Engineer: A loop aspartate sits beside a broad face of strands on our target, an outer membrane protein beta-barrel domain-containing protein from Roseovarius. The binder is a nanobody, numbered sequentially along its chain.

Target: MLRTTLKTLTLCLGLGGATTAHAGDAYFGFDAIAALSTTDFGGFNNLGGFSNNDTPNDTISGVALRFGMRDQWTIGNRSVTPEIEFTWFDDTITSASFPGLPTPFFFYTTSVESYRLGVNLWTPFHQDELWRAELGAGAGAVHRKISTTDTVVAGRKDDTKLYGQVGMRFLRKVSANSSLSLSTIYSFTDKTSVPLDGGPSGNLSLKTNRLEIGLGYQVTLGK

Starting design: QVQLVESGGGLVQAGGSLRLSCAASGNIPTPYLMGWYRQTPGSQRELVATIRLRSPLGAGNTNYVDSVKGRFTISGDNAKNTVYLQMSSLKPEDTAVYYCNLEQKDPKTGELENYWGQGTQVTVSS

Predicted complex (target, then binder):
């Protein structure tokens, strides 16, 4: 039923798109990612206001799986490639200090493991026999497993928030059905708050942005 | 499950240097954070420096309290799960008991756990 429904939808959409990509342009991709994660901290406690200007960086790694339909859509005379992305990032470990709290409570460590599922739209701005360059934007949901400690007690929070991203991707053909990819993506996630357990009452707020460099491999399916 | 062994404290003249070491042993899942804290009489324990030891991208991220920036350097050896605190241009106000700390994520609960060494005395005489 699902496969028959998908074939039917593809056929119906394909009738108007003699210039659109055919079913042989589906692809699967895998990326290894290095990311610079920047976290803005904020928050208040019941003892007074916090300084939120400790914004430590962390360099992390991730992997992405991608499935897309190359040039499936045409929007305003531009080819558009819809793509589903699932990305995992290793723990981002960052910290915040709060003036006026007793030591050791001046320093809160936060560990964030992230899982991202979303949709990207890519459009080429260069294409030749070996090279393809694309601009893209994407959005979706990010699930985070957040852990905090002030070195005395620990806390946990899982949340799911919206994310957005923009970027560029460069593809170099290396066989009849495969390419190497290099991507540069800037991603941003909605702010969240985590209760401060075991210390002064309050909330630690987080807003994380990432600059992501991906190196990957992409295979066209169904030749 | 994690044990921390500190070494390298002692007495030193103002302007001198010391190098503290902390070796971690036991089951240490990644990712984790190691660091140094210090406590003076009449004060609460304060952060000195932290380092992320397990990074697939190379050198670990470091962080320092403002009062030691430019004078102290934290470094690590991922193969040995060991961190070092190189203390230079020491001042009498650096006199404290220095504690090694390790933070790791419990794989069952996902909560951060903290382990402490017993401390090593650093005394800086004028």
């Amino acid at each position: 039923m699902l496969r028959t429904t998908l074939k039917t939808l593809t056929l119906c959409l394909g009738l108007g798109g003699a210039t659109t990509a055919h079913a042989g342009d589906a692809y699967f991709g895998f990326d290894a990612i290095a990311a610079l994660s920047t976290t803005d901290f904020g928050g208040f406690n019941n003892l007074g206001g916090f300084s939120n200007n400790d914004t430590p960086n962390d360099t992390i790694s991730g992997v992405a799986l991608r499935f897309g339909m190359r040039d499936q859509w045409t929007i305003g005379n531009r080819s558009v490639t819809p793509e589903i992305e699932f990305t995992w990032f290793d723990d981002t470990i960052t910290s915040a200090s709060f003036p006026g709290l007793p030591t050791p409570f001046f320093f809160y460590t936060t560990s964030v493991e992230s899982y991202r599922l979303g949709v990207n739209l890519w459009t080429p701005f260069h294409q030749d026999e070996l090279w393809r360059a694309e601009l893209g934007a994407g959005a979706g949901a990010v699930h985070r497993k957040i852990s905090t400690t002030d070195t005395v007690v620990a806390g946990r929070k899982d949340d799911t928030k919206l994310y957005g991203q923009v970027g560029m991707r460069f593809l170099r053909k290396v066989s009849a059905n495969s390419s190497l990819s290099l991507s540069t993506i800037y991603s941003f996630t909605d702010k969240t708050s985590v209760p401060l357990d075991g210390g002064p009452s309050g909330n630690l707020s987080l807003k994380t942005n990432r600059l992501e460099i991906g190196l990957g491999y992409q295979v066209t399916l169904g030749k | 499950q994690v044990q921390l062994v500190e070494s390298g404290g002692g007495l030193v003249q103002a302007g001198g240097s010391l190098r503290l070491s902390c070796a971690a042993s036991g089951n240490i899942p990644t990712p984790y954070l190691m660091g140094w804290y210090r406590q003076t009489p009449g004060s609460q324990r304060e952060l000195v420096a932290t380092i992320r030891l397990r990074s697939p991208l190379g050198a670990g991220n470091t962080n320092y309290v403002d009062s030691v920036k430019g004078r102290f350097t934290i470094s690590g050896d991922n193969a040995k799960n060991t961190v070092y605190l190189q203390m230079s241009s020491l001042k009498p106000e650096d006199t404290a008991v220095y504690y090694c700390n390790l933070e790791q994520k419990d794989p069952k609960t996902g909560e951060l756990e903290n382990y402490w060494g017993q401390g090593t005395q650093v005394t800086v005489s004028s």

Analyst: Every structure and binding effect here is computed, not measured. Edited residues are the binder's, and the partners they touch are the target's.

Engineer: Take p.Leu33Phe/p.Ser55Thr/p.Leu57Phe. In CDR1, Leu33 grazes Ile93 and Thr109; in CDR2, Ser55 brushes Thr59 and Leu57 rests on Ala34 and Thr59. Better binder, worse, or equivalent?

Analyst: Far worse in the prediction, with no reliable pose. Added bulk may crowd the strands, but no single edit can be blamed.

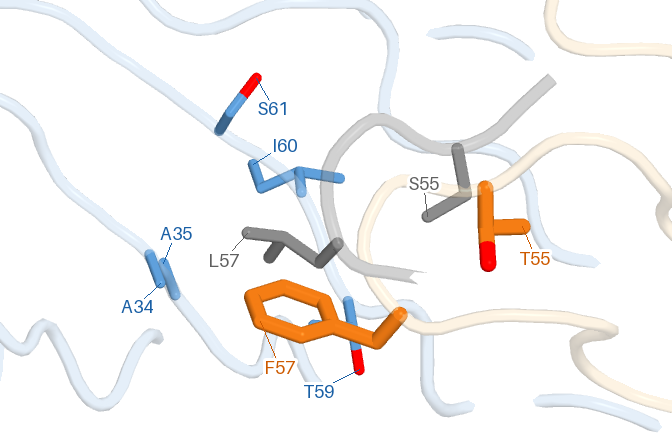
Edits p.Leu57Phe/p.Ser55Thr near target Ala34, Thr59 and Ser61, with old side chains gray, new ones orange and target residues blue. The close-ups each come from a single predicted structure, whose polar contacts are dashed; the discussion ignores those that don't recur across predictions.

Engineer: In CDR3, Glu111 lies against Arg156, and Leu112 against Thr109, Ser111 and Ser147 through Thr149. What does p.Glu111Gly/p.Leu112Glu do to the interaction?

Analyst: It is predicted to loosen it greatly, leaving no trustworthy placement. Putting a charge in leucine's snug, uncharged site is plausibly costly, though glycine also removes packing.

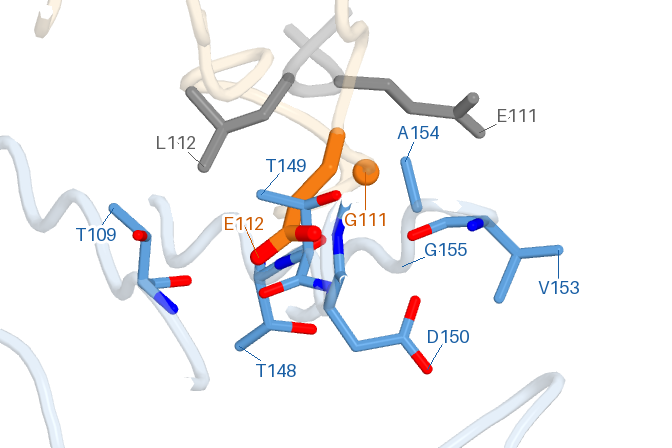
Edits p.Leu112Glu/p.Glu111Gly overlaid on the earlier pose, near target Thr109, Thr149 and Gly155.

Engineer: Rank p.Lys105Arg/p.Gly110Glu/p.Glu111Tyr, all in CDR3, against the starting design. Lys105 pairs with Asp91 and Glu113, Gly110's backbone hydrogen-bonds to Ser147, and Glu111 touches Arg156.

Analyst: The variant is predicted stronger and becomes the best design so far. Arg105 keeps the Asp91 salt bridge and hydrogen-bonds to Ser111 and the Lys145 backbone. Glu110 pairs with Lys145 and Arg156, while Tyr111 covers Ala154 through Arg156 and hydrogen-bonds to Asp197. Any of these could contribute.

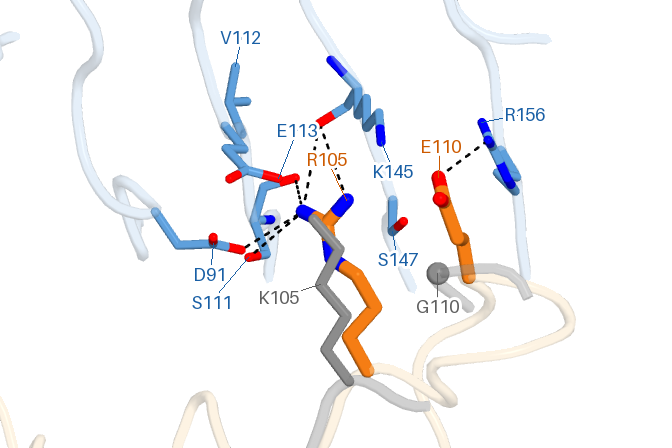
Edits p.Lys105Arg/p.Gly110Glu with target Asp91, Ser111, Lys145 and Arg156.

Engineer: Evaluate p.Glu103Gln. This CDR3 glutamate touches Thr109 and Thr149.

Analyst: Equivalent in the prediction, so it is not kept. Gln103 still meets Thr109, and charge seems to matter little against these neutral threonines.

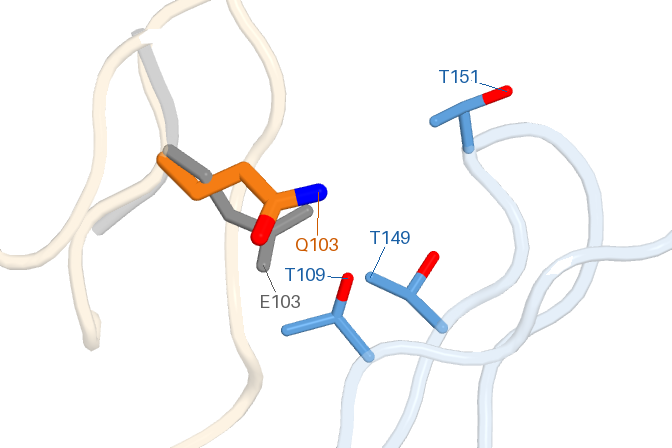
Edit p.Glu103Gln with target Thr109, Thr149 and Thr151.

Engineer: Leu33 now leans on Ile93. What does p.Leu33Ile do?

Analyst: The predicted interaction loosens sharply, with no dependable pose. So small a contact hardly explains that; branching nearer the backbone might disturb the nanobody's own packing.

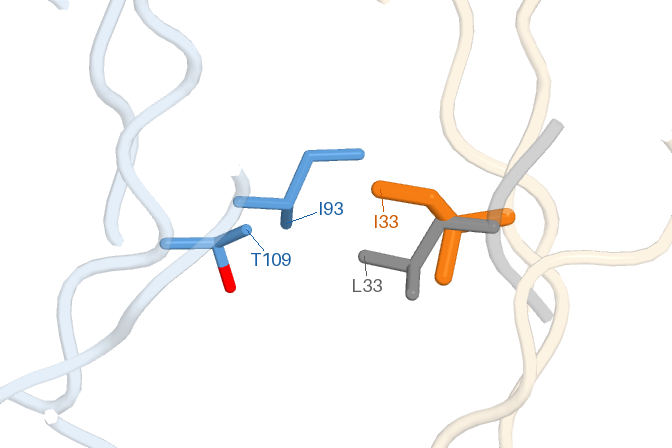
Edit p.Leu33Ile with target Ile93 and Thr109.

Engineer: Rank p.Tyr111Phe/p.Leu112Ile against the best design so far. Tyr111 covers Ala154 through Arg156 and bonds to Asp197; Leu112 contacts Ser111 and Ser147 through Thr149.

Analyst: The existing design is predicted far stronger, and the variant finds no convincing pose. Either the missing hydroxyl or the altered branching could be responsible.

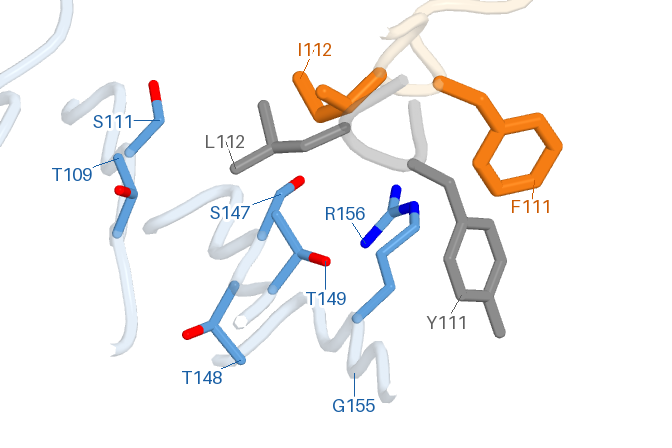
Edits p.Leu112Ile/p.Tyr111Phe overlaid on the earlier pose, near target Ser147, Thr149 and Arg156.

Engineer: Evaluate p.Pro31Lys/p.Arg52Lys. CDR1's Pro31 touches Asp91. CDR2's Arg52 pairs with Asp58, bonds to the Asp91 backbone and rests on Ile93.

Analyst: A better binder by prediction, so both edits carry forward. Lys31 takes over the Asp58 salt bridge and bonds to the Thr59 backbone, while Lys52 bonds to the backbones of Asn57 and Ile93. Another positive charge probably suits this acidic patch, though the edits are not separated.

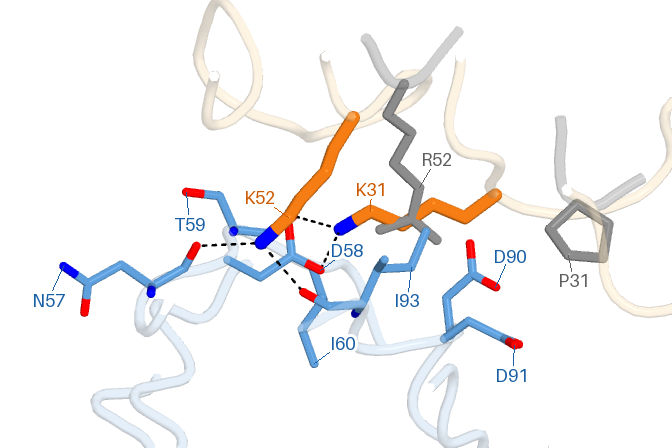
Edits p.Arg52Lys/p.Pro31Lys with target Asn57, Asp58, Asp91 and Ile93.

Engineer: What does p.Tyr32Trp/p.Tyr111Glu do? Tyr32 in CDR1 only skims Ile93, and Tyr111 lies across Ala154 through Arg156.

Analyst: It loosens the predicted interaction severely, and no pose is credible. Losing the ring's packing may hurt, but the starting design docks with Glu111, so tryptophan's bulk is also suspect.

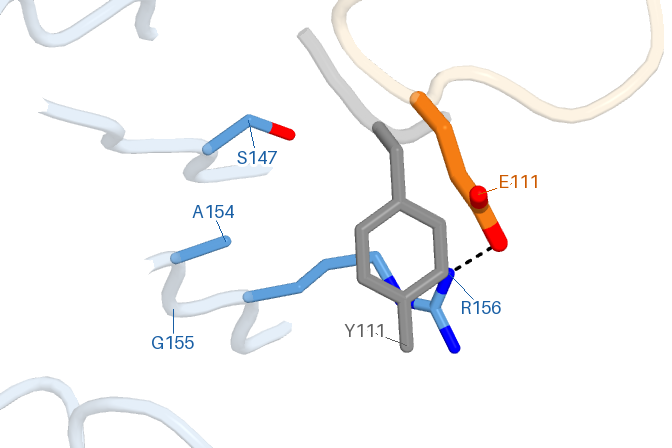
Edit p.Tyr111Glu with target Ala154, Gly155 and Arg156.

Engineer: Rank p.Leu33Phe/p.Tyr111Gln. Leu33 lightly touches Ile93 and Thr109, and Tyr111 has the same partners as before.

Analyst: The best design so far is predicted much stronger; the variant has no settled pose. Crowding at 33 or lost aromatic packing at 111 could each account for it.

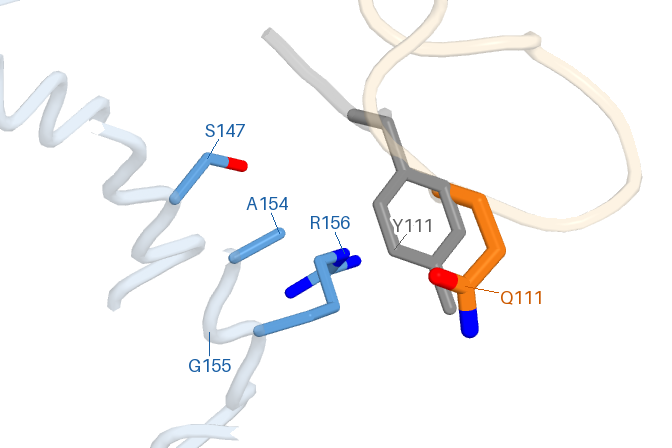
Edit p.Tyr111Gln with target Ala154, Gly155 and Arg156.

Engineer: Evaluate p.Lys31Arg/p.Glu110Gly. Lys31 contacts Asp58, Thr59, Asp91 and Ile93, while Glu110 pairs with Lys145 and Arg156.

Analyst: Predicted better, and both are kept. Arg31 holds Asp58, reaches Asp90 and bonds to the Asp91 backbone; its broad charged tip may span these acids more easily. Gly110 gives up the salt bridges but keeps the backbone bond to Ser147.

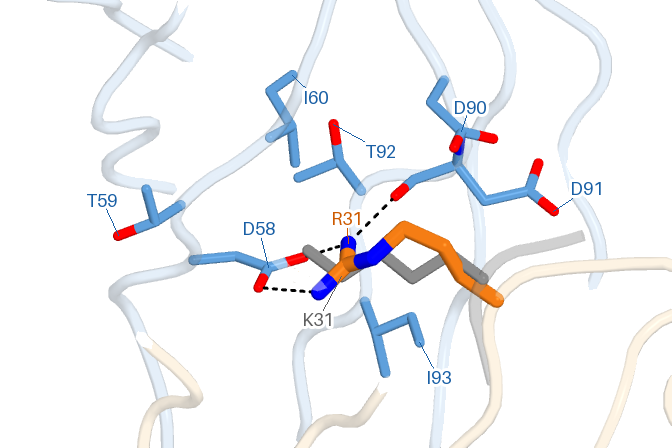
Edit p.Lys31Arg with target Asp58, Asp90, Asp91 and Ile93.

Engineer: Gly110 has only that backbone bond. What does p.Gly110Glu do alone?

Analyst: Nothing notable; the predicted interaction holds, and glycine stays. The salt bridges to Lys145 and Arg156 return, perhaps offset by repulsion from nearby Asp158. That points to Arg31 as the source of the previous gain.

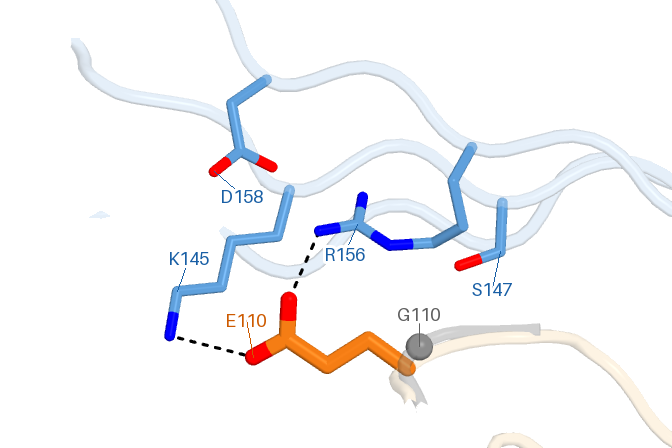
Edit p.Gly110Glu with target Lys145, Arg156 and Asp158.

Engineer: Rank p.Leu33Ile in this background, where Leu33 sits against both Ile93 and Thr109.

Analyst: The leucine version is predicted far stronger, and isoleucine again yields no reliable pose. Shape, beyond hydrophobicity alone, appears to matter here.

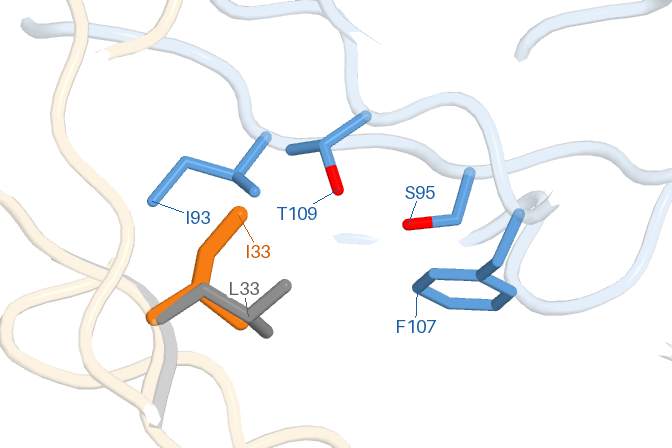
Edit p.Leu33Ile overlaid on the earlier pose, near target Ile93, Phe107 and Thr109.

Engineer: Evaluate p.Pro56His. This CDR2 proline rests on Thr59 and Ile60.

Analyst: A far worse binder in the prediction. The pose shifts, His56 merely grazes Asp90, and binder Ser55 and Ala59 lose hold of target Thr59. Proline's rigidity likely keeps the loop against that strand.

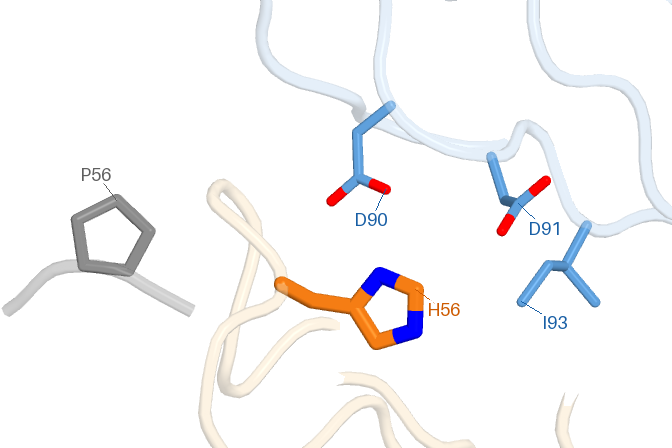
Edit p.Pro56His, with the earlier binder overlaid on the new pose, near target Asp90, Asp91 and Ile93.

Engineer: Thr30 in CDR1 makes only faint contact with Asp91. What does p.Thr30Arg do?

Analyst: It tightens the predicted interaction and is carried forward. Arg30 forms salt bridges with Asp91 and Glu113, apparently supplying the reach and charge that threonine lacks.

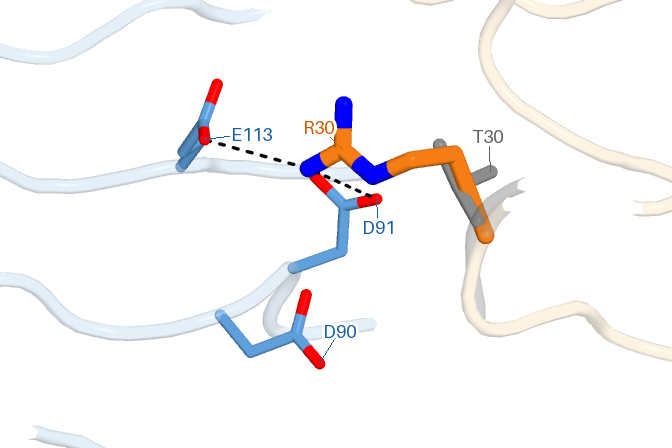
Edit p.Thr30Arg with target Asp90, Asp91 and Glu113.

Engineer: Rank p.Arg31Asn/p.Lys52Leu/p.Arg105Asn. Arg31 pairs with Asp58, Arg105 pairs with Asp91, and Lys52 bonds to the backbones of Thr55, Asn57 and Ile93.

Analyst: The best design so far is predicted far stronger, with no credible pose for the variant. Stripping these positive charges from an acidic site is the likely cause, though their shares are unknown.

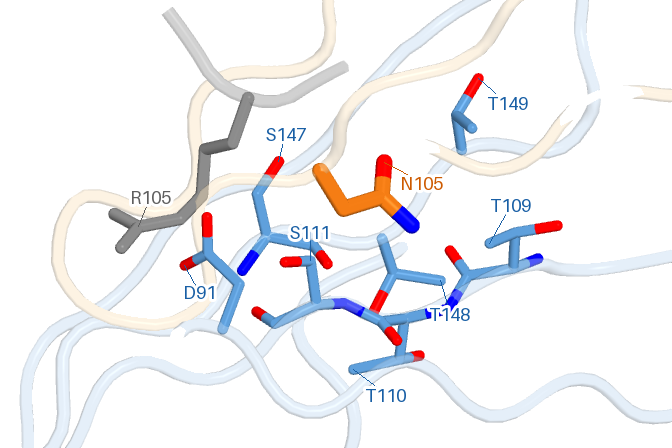
Edit p.Arg105Asn overlaid on the earlier pose, near target Asp91, Thr109 and Ser111.

Engineer: Evaluate p.Arg30Met/p.Arg31Tyr/p.Ala59Leu. Arg30 pairs with Asp91 and Glu113, Arg31 with Asp58, and CDR2's Ala59 touches Thr59.

Analyst: Predicted far worse, in a shifted pose. Met30 makes no lasting contact, Tyr31 just brushes Asp90, and Leu59 still meets Thr59. Binder Lys52 picks up Asp58, but that seems not to replace the arginines' salt bridges.

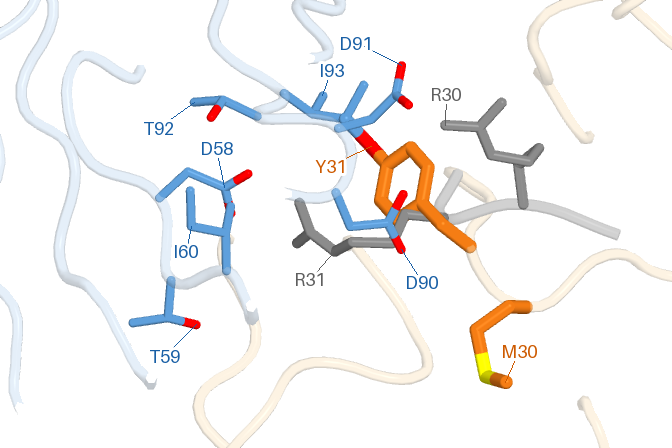
Edits p.Arg31Tyr/p.Arg30Met with target Asp58, Asp90 and Asp91.

Engineer: What does p.Arg30Tyr/p.Lys52Leu/p.Asn114Tyr do? Arg30 and Lys52 have the partners already described, and CDR3's Asn114 hydrogen-bonds to Thr149 and touches Thr151.

Analyst: It greatly loosens the predicted interaction. Tyr30 only skims Asp90, Leu52 keeps just Ile93, and Tyr114 lies on Thr149 and Thr151 without the hydrogen bond. Packing apparently cannot replace the lost polar contacts.

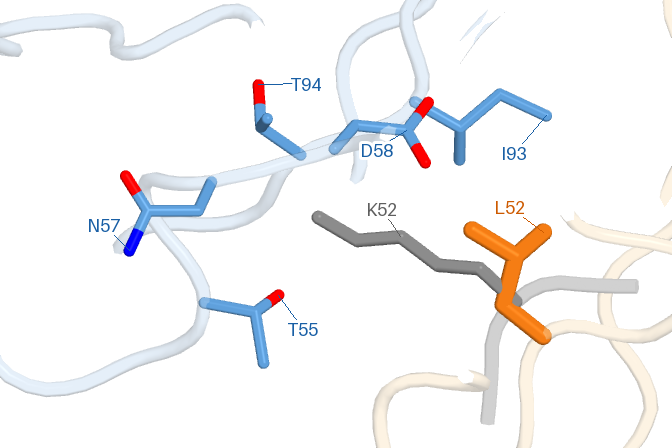
Edit p.Lys52Leu with target Thr55, Asn57, Asp58 and Ile93.

Engineer: Which design comes out best overall?

Analyst: The one carrying p.Thr30Arg/p.Pro31Arg/p.Arg52Lys/p.Lys105Arg/p.Glu111Tyr. It is predicted to bind far better than the start, with a confidently modelled interface.

Final design: QVQLVESGGGLVQAGGSLRLSCAASGNIPRRYLMGWYRQTPGSQRELVATIKLRSPLGAGNTNYVDSVKGRFTISGDNAKNTVYLQMSSLKPEDTAVYYCNLEQRDPKTGYLENYWGQGTQVTVSS

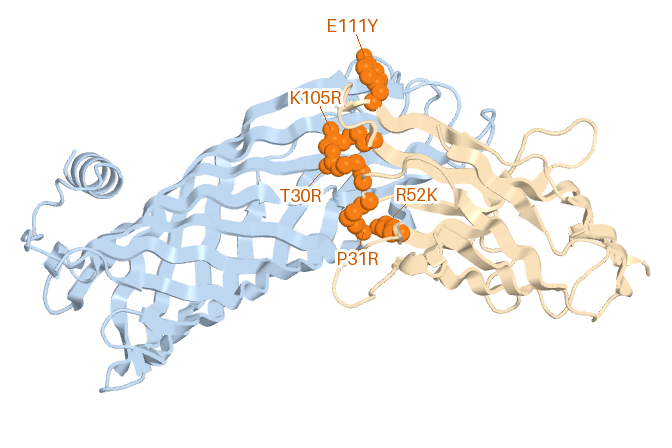
The final complex, with the target pale blue, the binder pale orange and side chains that differ from the start as orange spheres.

Engineer: So what does this target want from a binder?

Analyst: The predictions favor long, positive side chains facing target Asp58, Asp91 and Glu113, supplied by binder Arg30, Arg31 and Arg105, with Lys52 donating hydrogen bonds to the strands' backbone. The evidence is cleanest for Arg30.

They also favor keeping binder Leu33 against target Ile93 and Thr109, and Pro56 against target Thr59 and Ile60. Binder Tyr111 over target Ala154 through Arg156, and Leu112 beside target Ser147 through Thr149, look worth preserving too, although neither is edited alone.

Charge seems optional at binder positions 103 and 110, so extra salt bridges are no guarantee of a predicted gain. Avoid neutralizing the positive cluster, replacing Pro56 with histidine, or assuming that isoleucine can stand in for leucine.